The target is a BON domain-containing protein from an Anaerolineae bacterium, and the sequence used may cover just one domain of it.

Target sequence: MRTGPTGTFVADRQRRSRRCRNVWSKESMAERDDAELTAAVLAALRRNTFLRPLAIDVVVDDGVVTLSGSVESELIRQTAEREVRLIEGVKDVQNMLTVMGAESSSRSDEEIEREVREAMAADPTIDPGHFHVRSQFGRVIITGTAESYEEQESAIAAAKRVPGVEEVEDRIEVSIPMISEERES

Starting minibinder, 71 residues: SDEEAEEAYLRRLDRELYNLQKRLYREFRRAAREAGGPPTDEEVREFLRNLRESGAELRQEMLEDYRAERQ

The site spans helices, loops and strands of the target. It offers nonpolar surface at F50, L75 and F137, bordered by charged residues such as E72, R82, D109, R139 and E166. The binder meets it with two helices.

All structures and binding effects here are computed predictions, not measurements. Each candidate is made from the template, the best design so far, and compared with it.

## Candidate 1

Mutating L to S at position 48 gives a poorer predicted binder. In the template, L48 on helix 2 rests against target F137. The candidate cannot be placed reliably on the target, but small, polar serine probably covers that ring less well.

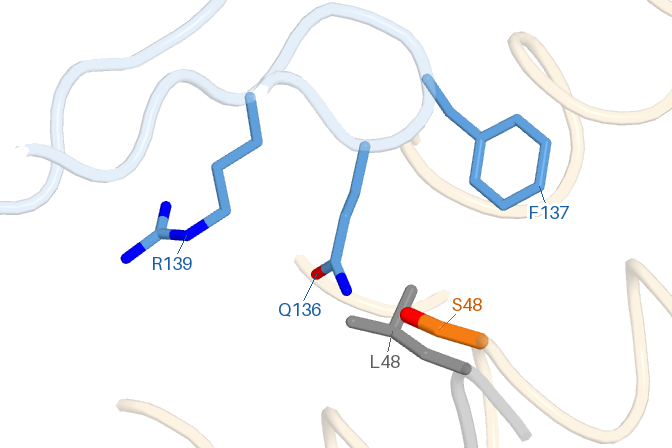
L to S at position 48 near target Q136, F137 and R139, with the old side chain gray, the new one orange and target residues blue. Here and below, any dashes link polar atoms that lie close in one sampled model; a bond that most other predictions lack is treated as absent in the text.

## Candidate 2

With E to H at position 16 and R to K at position 26, the design ranks worse. Binder E16 touches target L75 and hydrogen-bonds to its backbone, while binder R26 forms a salt bridge with target E166. Histidine drops the negative charge and lysine shortens the reach, but the new contacts are uncertain and either mutation could be responsible.

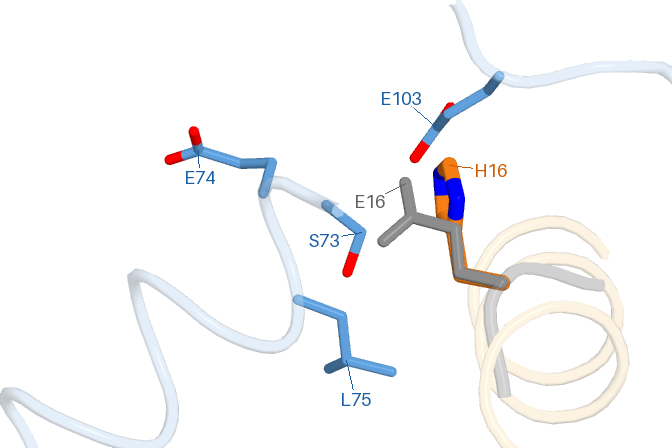
E to H at position 16, beside target S73, E74 and L75.

## Candidate 3

Q to N at position 21 comes with S to E at position 54, and predicted affinity is lower. Binder Q21 touches both target F50 and F137. Binder S54 lies against target F50 and hydrogen-bonds to target T49. No dependable model of the new complex emerges; a shorter amide, an acid beside an aromatic ring, or both may fit poorly.

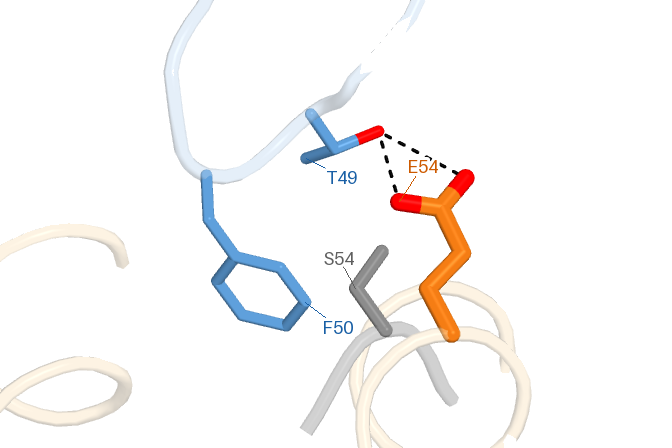
S to E at position 54, beside target T49 and F50.

## Candidate 4

Together, L to E at position 13 and L to M at position 17 are predicted to destabilize the complex. These helix 1 leucines cover target L75 and F50, respectively. Putting a charge against leucine is a plausible cost, although the candidate's placement is unresolved and the more flexible methionine may contribute.

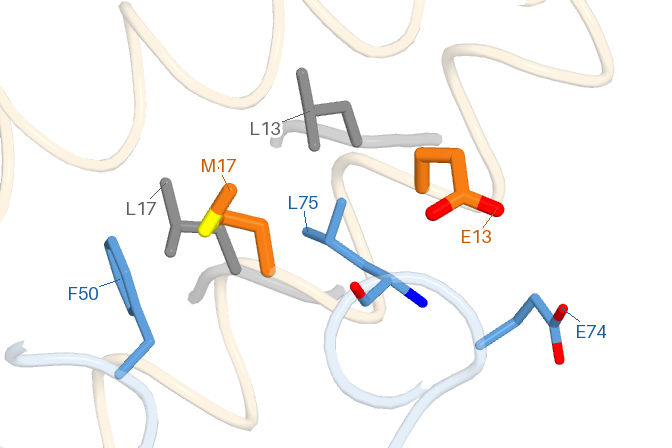
L to E at position 13 and L to M at position 17, with target F50, E74 and L75.

## Candidate 5

Combining Q to V at position 21 with Y to D at position 25 makes a far poorer predicted binder. Binder Q21 spans target F50 and F137, and binder Y25 lies along target R139. Both replacements are smaller, so lost packing could outweigh any attraction between aspartate and arginine. There is no trustworthy structure to confirm this.

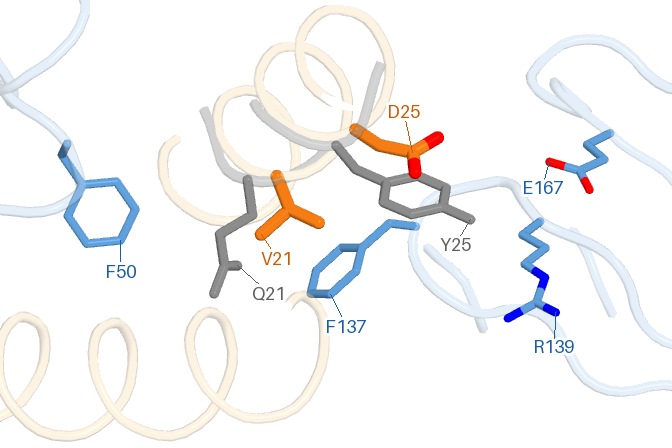
Q to V at position 21 and Y to D at position 25, overlaid on the template's pose, with target F50, F137 and R139.

## Candidate 6

With S to K at position 54 and E to R at position 69, predicted binding is improved, and this becomes the template. Binder K54 keeps serine's contact with target F50 but loses the hydrogen bond to target T49. Binder position 69 makes no lasting contact in either form. Elsewhere, binder Q21 leaves target F50, and binder K22 loses a hydrogen bond to the backbone of target G164. These contacts do not explain the gain, and neither mutation is tested alone.

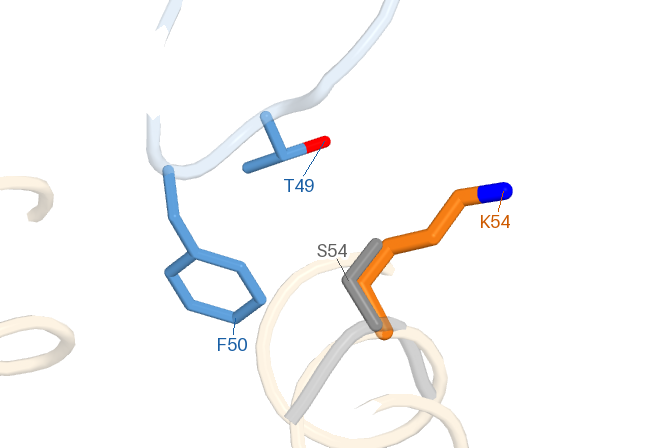
S to K at position 54, beside target T49 and F50.

## Candidate 7

The design carrying K to L at position 22 and L to N at position 24 ranks far worse. In the template, binder K22 leans on target F137, and binder L24 nestles among target T49, F50 and P53. A polar amide may suit that largely nonpolar patch badly, but the binding mode is uncertain and the mutation at position 22 may share the blame.

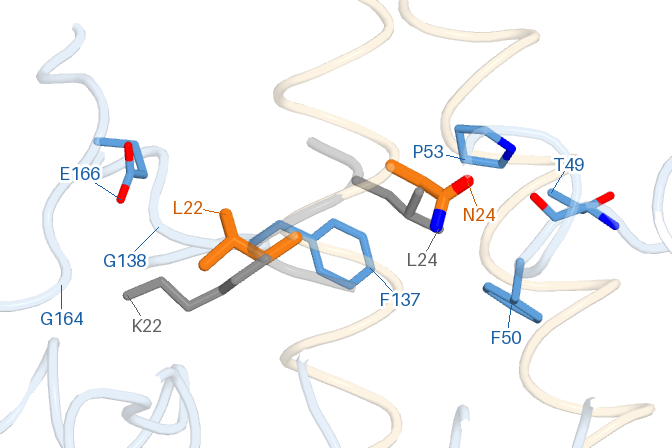
K to L at position 22 and L to N at position 24, with target T49, F50, P53 and F137.

## Candidate 8

On its own, L to D at position 24 leaves predicted affinity far lower. This isolates the binder leucine that meets target T49, F50 and P53. Although the new contacts cannot be assigned, the likely cost is trading nonpolar packing for a carboxylate that must shed water without a charged partner in the patch.

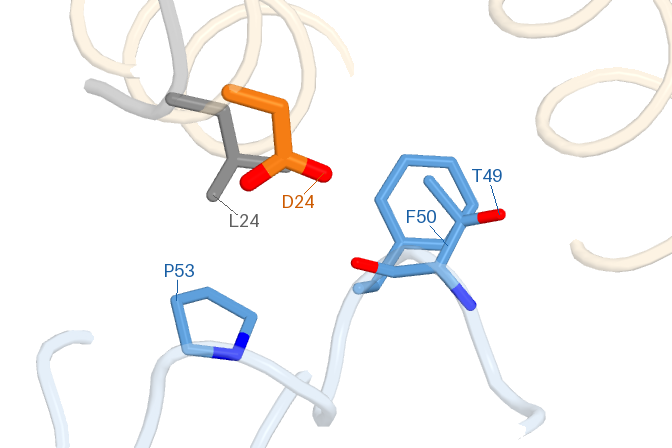
L to D at position 24, beside target T49, F50 and P53.

## Candidate 9

When Q to M at position 21 accompanies R to V at position 23, predicted binding is sharply reduced. Binder Q21 touches target F137, and binder R23 forms a salt bridge with target E72. Valine cannot supply that bridge, which may account for some of the loss. With no reliable geometry, methionine's part remains unknown.

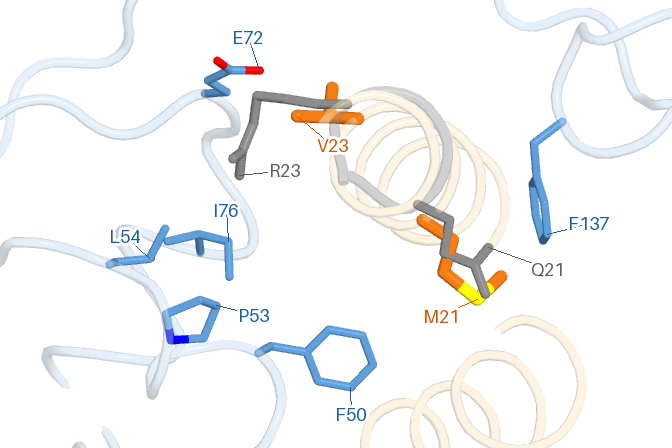
Q to M at position 21 and R to V at position 23, with target F50, E72 and F137.

## Candidate 10

R to W at position 29 and E to Q at position 61 give a better predicted binder, and both are carried forward. Binder position 29 exchanges a salt bridge with target E167 for packing against target R139, possibly a cation-pi interaction. Binder position 61 gives up its salt bridge with target R82 but still touches it, and no longer holds a negative charge near target E83. Either exchange could supply the gain.

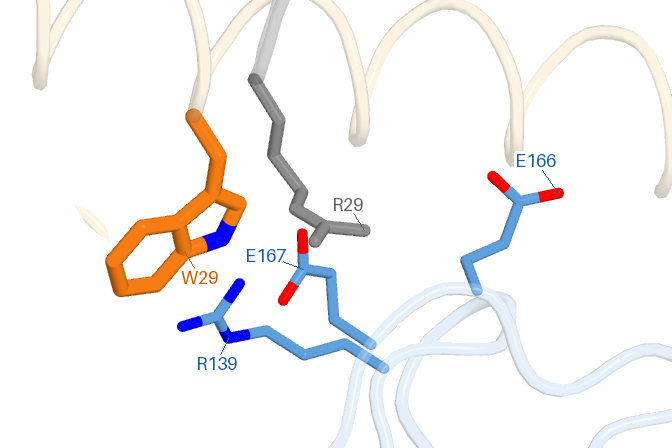
R to W at position 29, beside target R139, E166 and E167.

## Candidate 11

Pairing E to S at position 27 with L to F at position 51 is predicted to destabilize the complex greatly. Binder E27 has no persistent target contact in the template, whereas binder L51 sits against target F137. Crowding by the larger ring is a reasonable guess, but the mutations are not separated and the candidate's position is ill-defined.

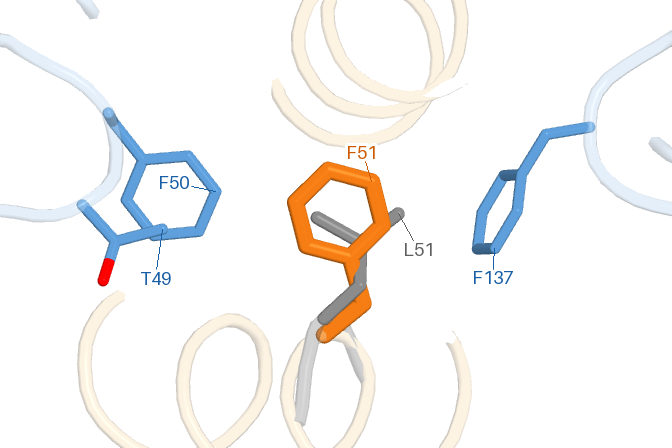
L to F at position 51, overlaid on the template's pose, with target T49, F50 and F137.

## Candidate 12

After K to F at position 22 and L to Y at position 24, predicted affinity is much lower. Binder K22 contacts target F137 and E166 in the template, and binder L24 occupies the patch around target F50. The modelling settles on no convincing arrangement. The rings may be too bulky, and phenylalanine also removes a positive charge near target E166.

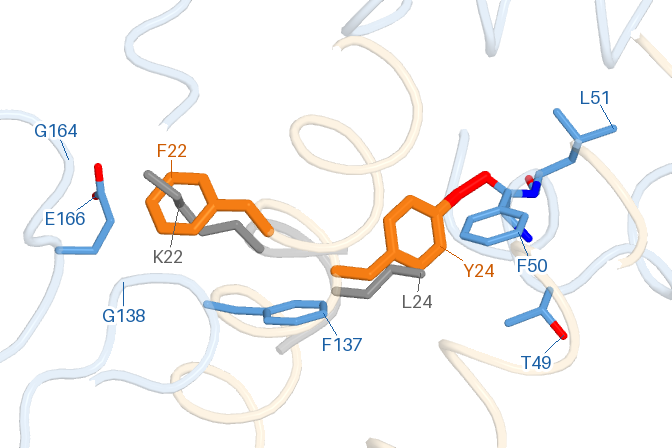
K to F at position 22 and L to Y at position 24, with target T49, F50, F137 and E166.

## Candidate 13

With L to P at position 24 and R to F at position 26, predicted binding is essentially unchanged, so the template stays. Binder P24 retains target T49 and F50 but loses P53. Binder F26 replaces the salt bridge to target E166 with packing across target F137, R139, E166 and E167, and other helix 1 contacts shift. Proline usually strains a helix, so either its compact nonpolar ring is tolerated here or F26 offsets the cost.

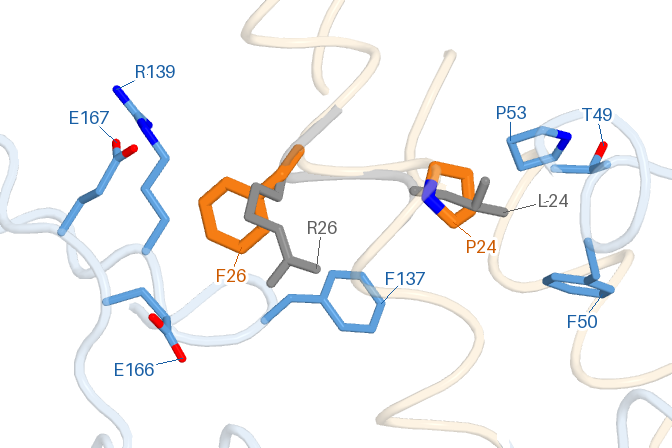
L to P at position 24 and R to F at position 26, with target T49, F50, F137, R139 and E166.

## Candidate 14

The single mutation Y to R at position 18 ranks worse. Binder Y18 fits against target R107, S108, D109 and F137, hydrogen-bonding to target D109 and the backbone of G138. Arginine keeps only the contact with target S108. Despite the nearby acid, a positive charge apparently cannot replace tyrosine's ring and hydroxyl.

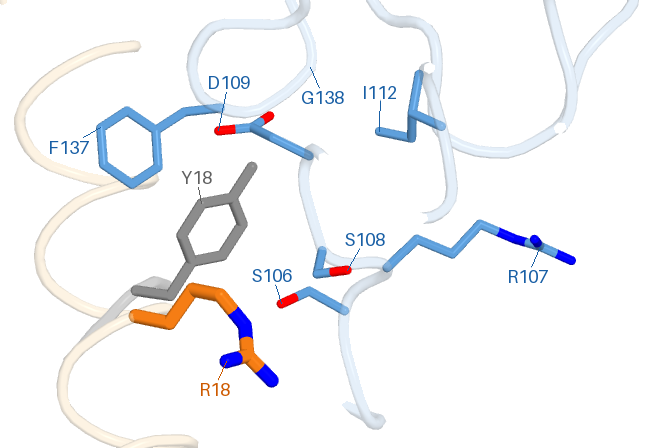
Y to R at position 18, among target R107, S108, D109, F137 and G138.

## Candidate 15

With E to D at position 16, predicted affinity is higher, and the mutation joins the template. Both acids touch target S73 and L75 and hydrogen-bond to the L75 backbone, so the contacts alone do not explain the difference. The shorter aspartate may give up less flexibility to make the same bond.

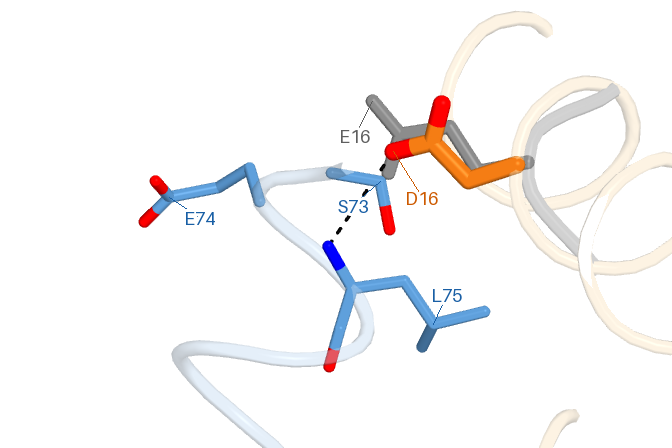
E to D at position 16, beside target S73, E74 and L75.

## Candidate 16

L to A at position 20 and R to E at position 33 produce a far better predicted binder, and both are kept. Binder L20 touches target F50 and I76; A20 keeps the F50 contact and hydrogen-bonds through its own backbone to target E72. Binder E33 makes no stable contact, but removes a positive charge near target R139.

Binder R23 also gains contact with target L54 and a hydrogen bond to the backbone of target F50, while binder Y18 gains one to the backbone of target D109. Closer seating of helix 1, reduced repulsion, or both may be at work.

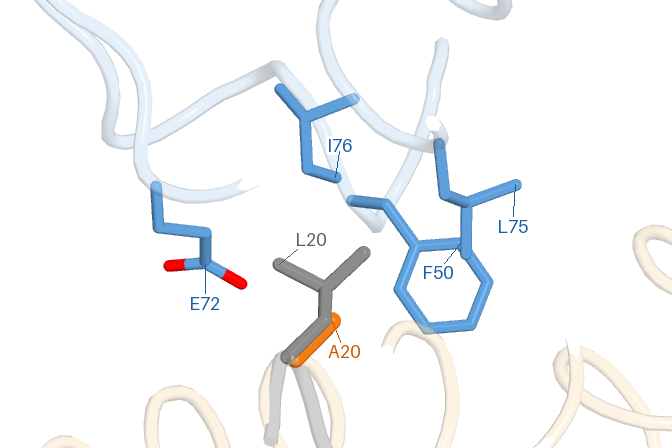
L to A at position 20, beside target F50, E72, L75 and I76.

## What the target wants

Candidate 16 is the best design overall and ranks far better than the start. It carries the mutations that give binder D16, A20, W29, E33, K54, Q61 and R69.

Final sequence: SDEEAEEAYLRRLDRDLYNAQKRLYREFWRAAEEAGGPPTDEEVREFLRNLREKGAELRQQMLEDYRARRQ

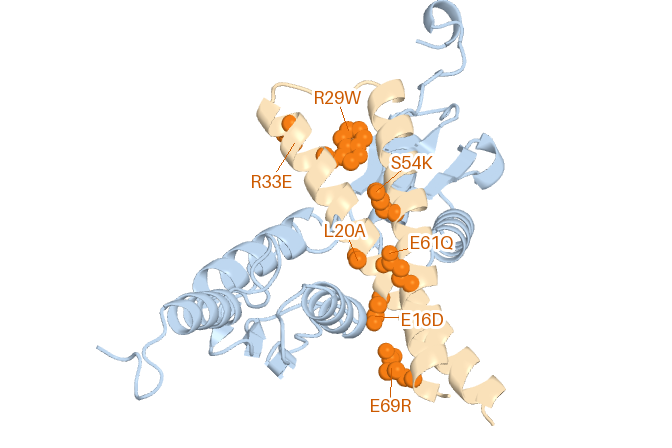
The final complex, with the target pale blue, the binder pale orange and side chains that differ from the start as orange spheres.

The predictions favor a binder that covers target F50, L75 and F137 and adds polar contacts around them. Single mutations give the clearest preferences in the binder: aspartate at 16 for the target L75 backbone, tyrosine at 18 beside target D109, and leucines at 24 and 48 against the two target phenylalanines.

Paired mutations give less certain guidance. They favor a small side chain at binder position 20, an aromatic at 29, lysine at 54, and no like-charge pairing at 33 or 61. They also support keeping binder L13, L17, Q21, K22, R23, Y25 and L51.

The predictions argue most directly against an acid at binder position 24, a small polar residue at 48 and arginine at 18, and more tentatively against aromatic rings at 22, 24 or 51.